Student: The target is the bacterial 3-phenylpropionate/trans-cinnamate dioxygenase ferredoxin subunit.

Target sequence: MTTAGEYIEIANVNDVRSGEFKVFDVNGESIILINLDGEFFAYKNQCSHMELELSDAEIEGEILICPWHGAQFNIRTGDVVRLPASEPLEKYEVKVEGDKIFIKI

Starting minibinder: GREEAEREKEELIRFLEERGYTEILRILLKYADDIVEAAAEGRKREVLRLNRKLSYEVVDEALATLPEEESYEVFDEMLAFIKAVGRLALSQ

Predicted complex (target, then binder):
Amino acid sequence: MTTAGEYIEIANVNDVRSGEFKVFDVNGESIILINLDGEFFAYKNQCSHMELELSDAEIEGEILICPWHGAQFNIRTGDVVRLPASEPLEKYEVKVEGDKIFIKI
Amino acid sequence: GREEAEREKEELIRFLEERGYTEILRILLKYADDIVEAAAEGRKREVLRLNRKLSYEVVDEALATLPEEESYEVFDEMLAFIKAVGRLALSQ
């Protein structure tokens, strides 16, 4: 049975340093996992509307900056902070149990 | 490929000309050919650098001079161009 609507283990808490992100392939889906001060946030590895990767994104504080057009997104919510993006990033729910990180696809 | 990027560039130029967005057009023309050339040569980092300059200058100009709704239309057209050059750069 596929895990659609269920949590899937993607990483260990030590896999992503605070203030950094890494990209994971989970069931054919490219996911960016961000660590902000020990809290983890997961998004589709695609800038909104663009179908282009966030792999070269920059993090400044709690802001993720799209490499392609410089739009800025709040890492905690995925919401747009700076144009020209008009839609938020596609967020996945994250659950940490012990030292393992799960996301709900 | 390059044909898509050139087509999107020309469509964006026409969009801006038809609406009289002269300063935004000047900003586009400052960067657009260099962006397409860099993308066609697979120079991804240069494409990203130039796209950011274009994007921020267009956003700042549009917000300063256009109603919000018209600004969003400009952004949508600009993003179509940026998407096409990104695809071109990544295909090299």

All structures and binding outcomes here are computed predictions, and none has been measured.

In the first step, what comes of mutating the binder's Tyr56 to Phe in helix 3 and Gly86 to Leu in helix 4?

Tutor: The pair ranks lower than the starting design. Tyr56 hydrogen-bonds to the backbone of the target's Gly70 and rests against that residue and Arg82, while Gly86 only grazes the target's Leu52 and Trp68. The variant has no reliable predicted pose. Phe lacks the hydroxyl and Leu adds bulk, but their effects cannot be separated.

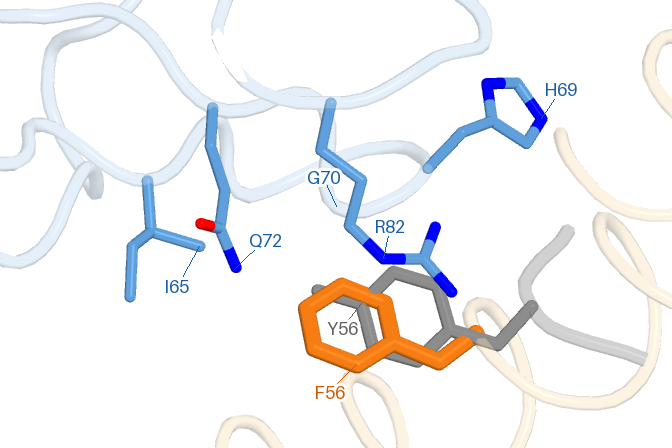
Tyr56 to Phe near the target's His69, Gly70 and Arg82, with the old side chain gray, the new one orange and target residues blue. In every panel, a dashed line is a polar contact in that particular model; the text counts only contacts that most of the models share.

Student: Back on the starting design, what about Met78 to Arg in helix 4?

Tutor: That is expected to be a much weaker binder. Met78 lies against the target's Pro84, and with Arg the complex cannot be modelled with confidence. A charged group probably suits that nonpolar ring poorly.

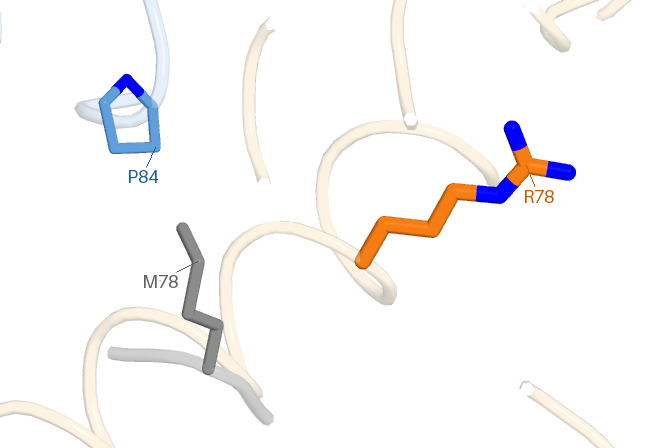
Met78 to Arg, overlaid on the earlier design's pose, beside the target's Pro84.

Student: And Arg52 to Lys together with Leu63 to Met, both in helix 3?

Tutor: The ranking hardly moves. Lys keeps Arg's salt bridge to the target's Glu58 and also lies against its Pro67 and Gly70. Met covers the target's Leu83 as Leu did. Each mutation preserves the side chain's character, which may be why the pair is tolerated.

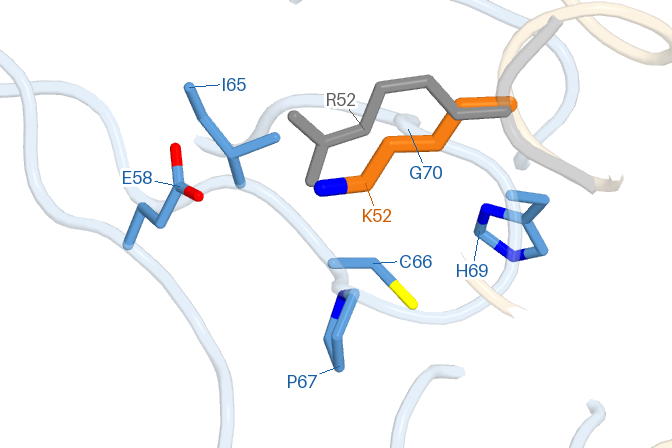
Arg52 to Lys with the target's Glu58, Pro67 and Gly70.

Student: How does Leu48 to Lys, in helix 3, fare?

Tutor: It scores far below the starting design. Leu48 sits against the target's Pro67 and Trp68, and the Lys variant finds no dependable pose. Burying a positive charge against those rings may be costly.

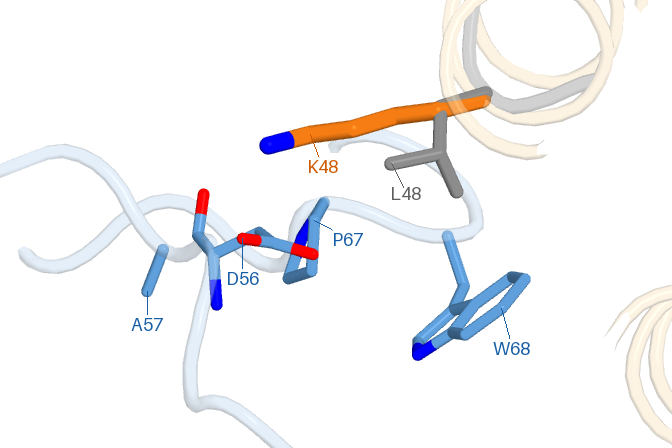
Leu48 to Lys, overlaid on the earlier design's pose, near the target's Asp56, Pro67 and Trp68.

Student: Suppose the only mutation is Tyr56 to Asp.

Tutor: It comes out about level, so the starting design stays. Asp gives up Tyr's hydrogen bond and packing at the target's Gly70 but forms a salt bridge with its Arg82. Meanwhile the binder's Arg52 leaves the target's Glu58 and settles against Gly70. The gains and losses seem to cancel, so an aromatic ring is not essential here.

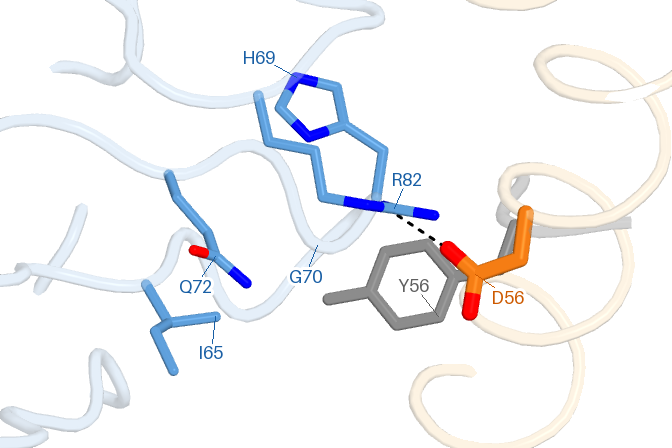
Tyr56 to Asp with the target's Gly70 and Arg82.

Student: What does Lys44 to Tyr do in helix 3?

Tutor: Predicted binding is much weaker. Lys44 pairs its charge with the target's Asp56 and lays its chain against Trp68. With Tyr, the binder's placement becomes uncertain. A neutral ring cannot make that salt bridge, and it may also fit badly.

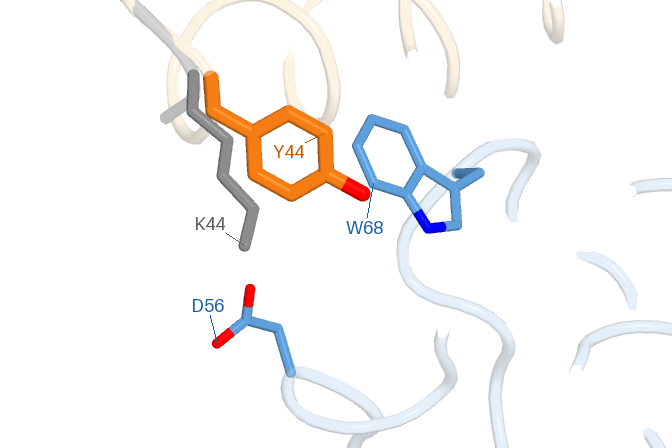
Lys44 to Tyr, overlaid on the earlier design's pose, by the target's Asp56 and Trp68.

Student: And Ser55 to Leu, in the same helix?

Tutor: This ranks far lower than the starting design. Ser55 nestles against the target's His69 and hydrogen-bonds to its backbone. The Leu variant yields no trustworthy pose, plausibly because it removes the hydroxyl and forces a larger group into a close fit.

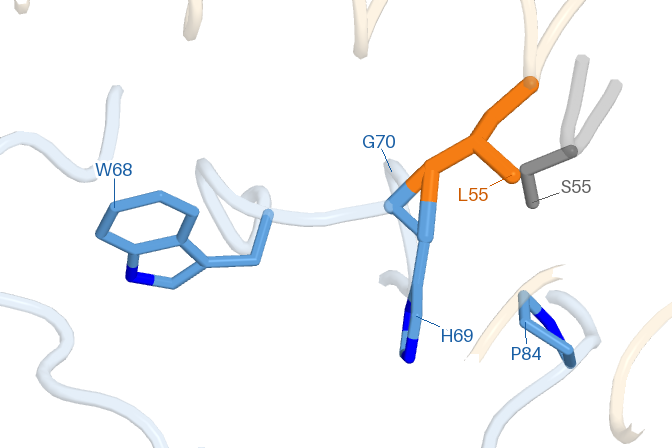
Ser55 to Leu among the target's Trp68, His69, Gly70 and Pro84.

Student: In helix 4, what happens with Lys83 to Thr?

Tutor: It scores above the starting design and becomes the best design so far. Lys83 lay against the target's Met50 and Glu51, with a salt bridge to the latter. Thr only brushes the target's Met50 and Leu52, and the binder's Leu79 also loses touch with Met50. These lost contacts do not explain the gain, though they show that a salt bridge can be dispensable.

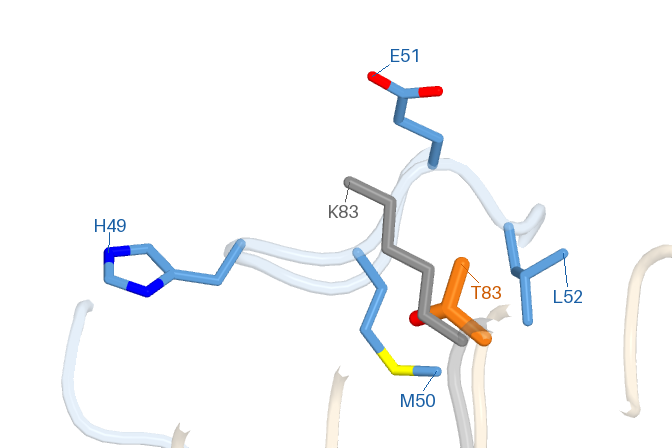
Lys83 to Thr near the target's Met50, Glu51 and Leu52.

Student: With Thr83 in place, what about Leu48 to Gln?

Tutor: This is expected to be a stronger binder, and Gln48 is carried forward. It keeps Leu's packing against the target's Pro67 and Trp68 and adds a hydrogen bond to its Asp56. Unlike Lys, Gln offers a polar tip without a charge, which seems to suit a spot between nonpolar rings and an acid.

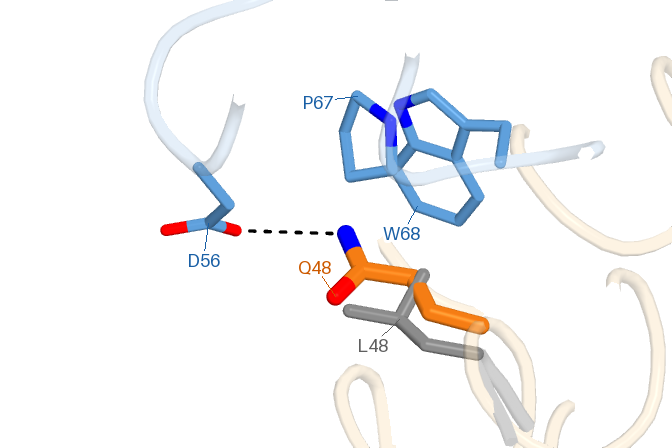
Leu48 to Gln with the target's Asp56, Pro67 and Trp68.

Student: How does Lys44 to Leu compare with that design?

Tutor: It ranks lower. Leu still touches the target's Trp68, but the salt bridge to its Asp56 is gone. Together with the Tyr result, this suggests that a hydrophobic contact alone cannot replace what Lys supplies.

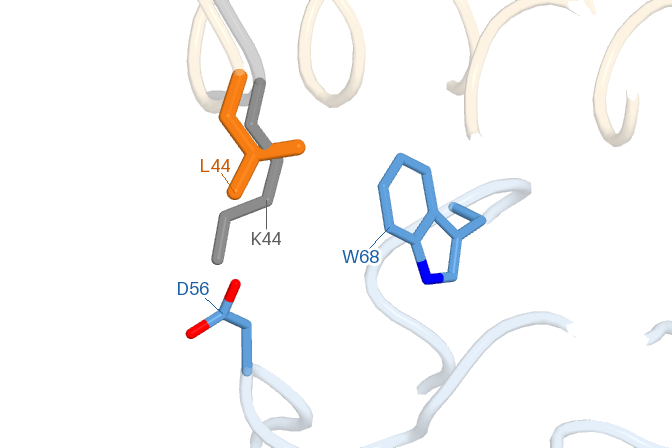
Lys44 to Leu beside the target's Asp56 and Trp68.

Student: What about Phe75 to Pro in helix 4?

Tutor: The variant falls far below the best design so far. Phe75 covers the target's Leu83 and Pro84, and with Pro no convincing pose emerges. Pro removes a broad nonpolar face and, lacking a backbone amide hydrogen, may also distort the helix.

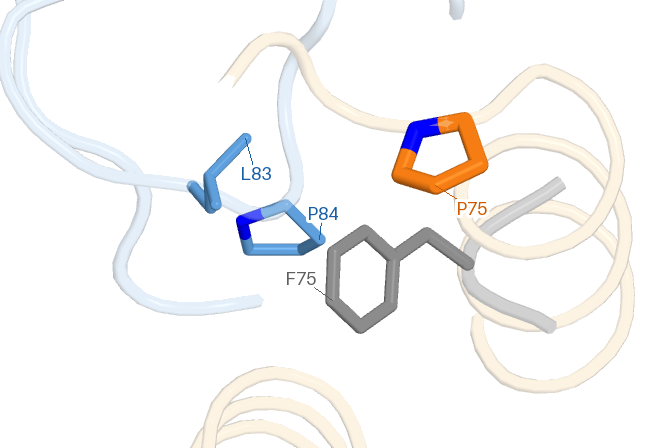
Phe75 to Pro, overlaid on the earlier design's pose, by the target's Leu83 and Pro84.

Student: Next is Arg52 to Gln. How does it rank?

Tutor: About the same, and Arg stays. Gln loses the salt bridge to the target's Glu58 but hydrogen-bonds to the backbone of Pro67 and packs against that residue, while keeping contact with His69 and Gly70. Since Lys is also tolerated, a fairly long polar side chain may matter more here than charge.

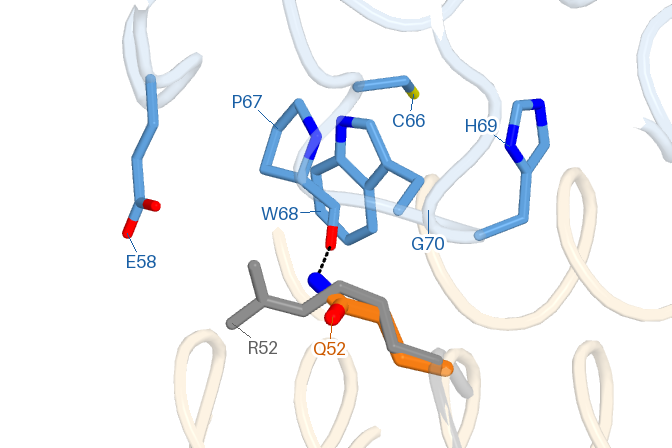
Arg52 to Gln with the target's Glu58, Pro67, His69 and Gly70.

Student: What follows from Tyr72 to Leu plus Leu79 to Glu, both in helix 4?

Tutor: Together they score above the best design so far, and both are kept. Tyr72 leaned on the target's Leu83, which the new Leu scarcely reaches. Leu79 lay against the target's His69 and Pro84, whereas Glu lies against Met50 and His69 and hydrogen-bonds to the histidine. That bond is a plausible source of the gain, but neither mutation appears alone, so the credit belongs to the pair.

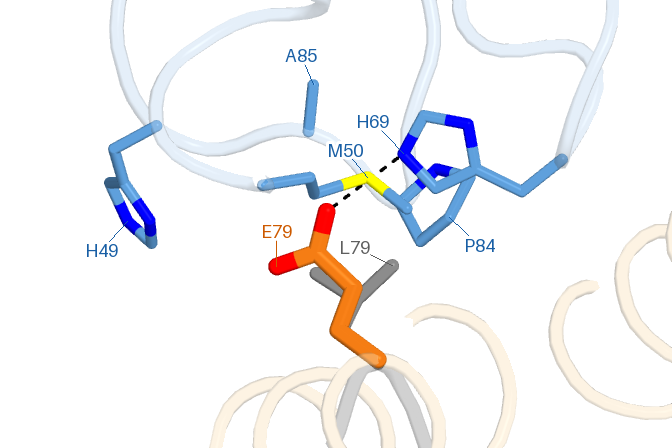
Leu79 to Glu among the target's Met50, His69 and Pro84.

Student: Building on that, what about Lys44 to Arg with Asn51 to Asp in helix 3?

Tutor: The combination is expected to be a weaker binder. Arg keeps Lys's salt bridge to the target's Asp56 and its contact with Trp68. Asp, like Asn in this design, hardly meets Trp68. Elsewhere, the binder's Ile82 slips off the target's Met50. That loss could matter, as could a new negative charge facing an acidic target, but neither mutation can be singled out.

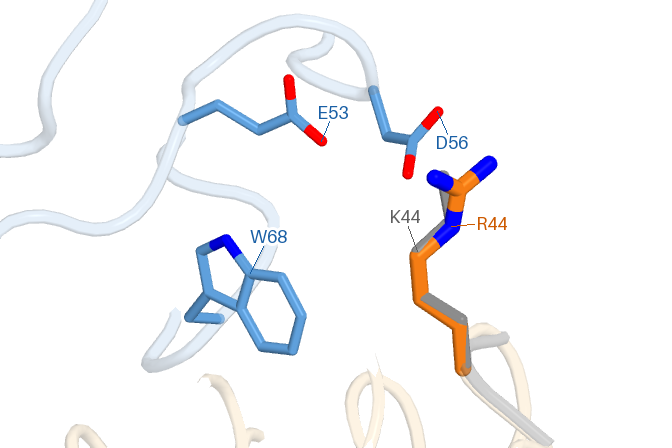
Lys44 to Arg near the target's Glu53, Asp56 and Trp68.

Student: And Phe75 to His?

Tutor: It ranks far lower than the best design so far. Phe's contacts with the target's Leu83 and Pro84 give way to an unreliable pose. His is aromatic and lacks Pro's backbone problem, but it is smaller and more polar than Phe. Both results point to a need for a large nonpolar surface here.

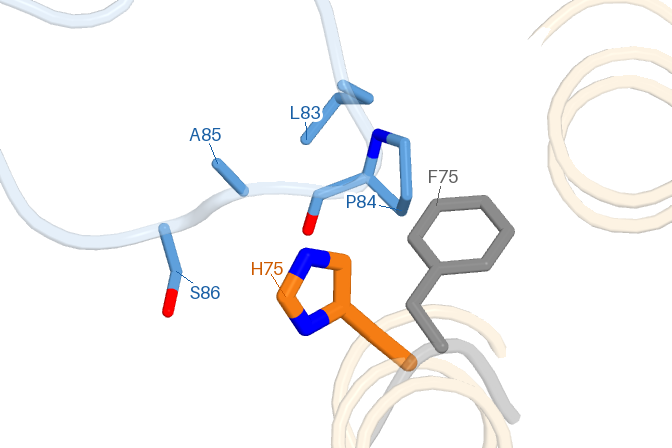
Phe75 to His, overlaid on the earlier design's pose, near the target's Leu83 and Pro84.

Student: What does Arg45 to Tyr do in helix 3?

Tutor: Predicted binding is essentially unchanged, and Arg is retained. Arg45 forms a salt bridge with the target's Asp56, which Tyr only skims, and the binder's Arg52 also loses its bridge to the target's Glu58. Both bridges seem expendable, perhaps because the binder's Lys44 and Gln48 remain to engage Asp56 and other side chains can stand in for Arg52's charge.

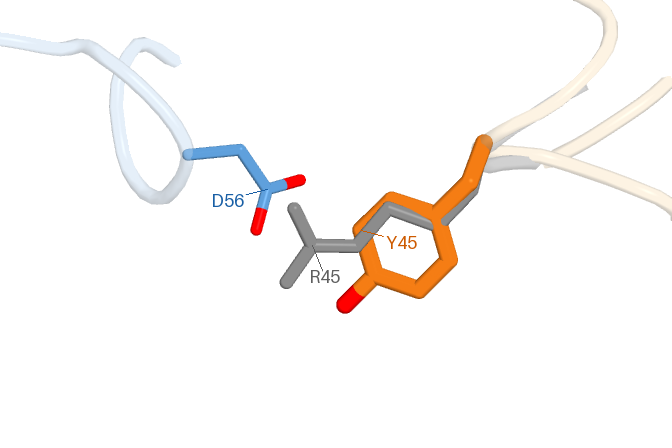
Arg45 to Tyr beside the target's Asp56.

Student: How about Ile82 to Gln and Arg87 to Tyr in helix 4?

Tutor: That pair scores below the best design so far. Ile82 fits against the target's Met50, Trp68 and His69, while Gln makes only glancing contact with Met50, Leu52 and His69. Tyr87 trades Arg's salt bridge with the target's Glu51 for a hydrogen bond to its backbone and packing against Leu52.

Elsewhere, the binder's Asn51 gains a hydrogen bond to the target's Trp68 backbone and Ser55 meets the target's Pro84, but the binder's Arg52 leaves Glu58 and Pro67. Losing Ile's hydrophobic fit is a plausible cause, though the two mutations cannot be disentangled.

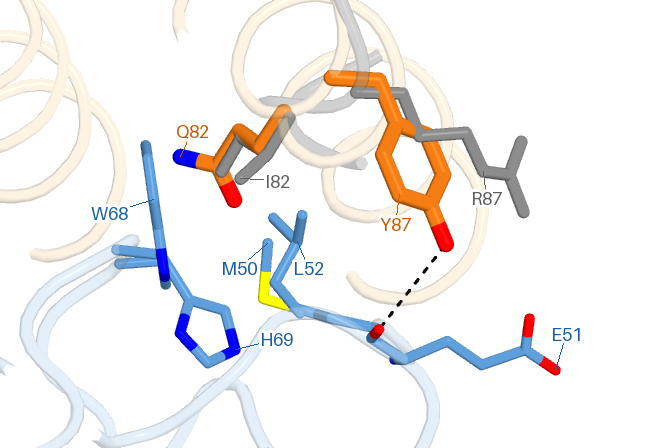
Ile82 to Gln and Arg87 to Tyr with the target's Met50, Glu51, Leu52, Trp68 and His69.

Student: What is the effect of Gln48 to Asn?

Tutor: It is expected to be a much weaker binder. Asn still lies against the target's Pro67 and Trp68 but, being one carbon shorter, no longer hydrogen-bonds to its Asp56. The binder's Arg45 loses its salt bridge to Asp56 too. Leu manages without that hydrogen bond, so the added problem may be an amide left near the rings without its partner.

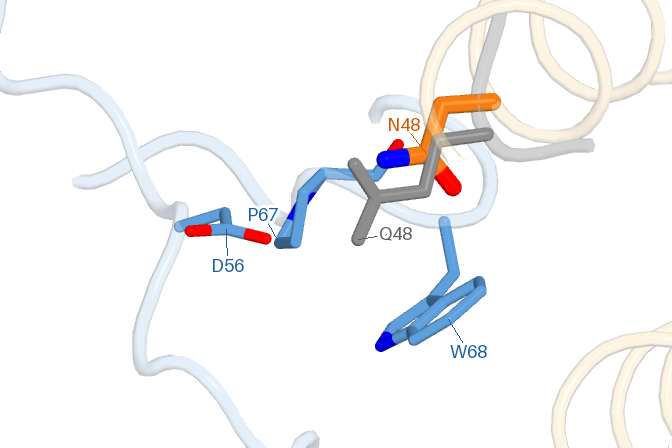
Gln48 to Asn with the target's Asp56, Pro67 and Trp68.

Student: Which design is best overall?

Tutor: The one combining Leu48 to Gln, Tyr72 to Leu, Leu79 to Glu and Lys83 to Thr. It ranks far higher than the starting design, and its interface is predicted with confidence.

Final sequence: GREEAEREKEELIRFLEERGYTEILRILLKYADDIVEAAAEGRKREVQRLNRKLSYEVVDEALATLPEEESLEVFDEMEAFITAVGRLALSQ

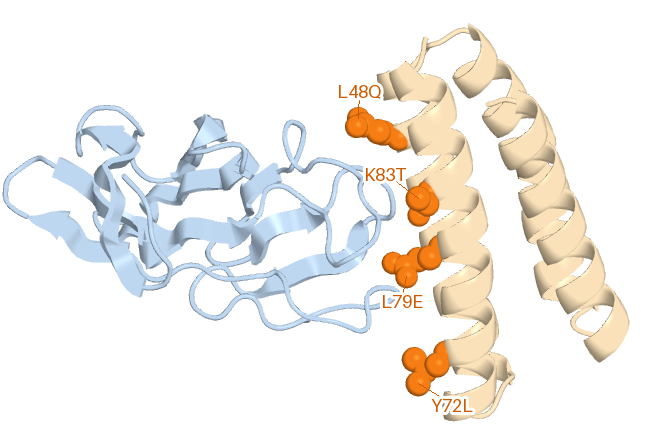
The whole final complex, with the target pale blue, the binder pale orange and side chains that differ from the start as orange spheres.

Student: So what does this target want from a binder?

Tutor: The predictions favor nonpolar cover for its exposed loops, with well-placed polar groups alongside. Over the target's Leu83 and Pro84, they favor the binder's Phe75 and Met78, supported by Val59 and Leu63. Around the target's Asp56, Pro67 and Trp68, they favor Lys at binder position 44 and Gln at 48, each combining packing with a polar bond.

At the target's His69, the preference is for a small hydrogen-bonding Ser at binder position 55. Glu79 and hydrophobic Ile82 also appear to suit His69 and Met50, although that evidence comes from paired mutations. Binder position 83 does better with Thr than Lys, while 45, 52 and 56 tolerate some changes in chemistry.

The predictions argue against Pro or His at binder position 75, Arg at 78, Leu at 55, Tyr or Leu at 44, and Lys or Asn at 48. Beyond Lys44, they give little reason to pursue salt bridges for their own sake.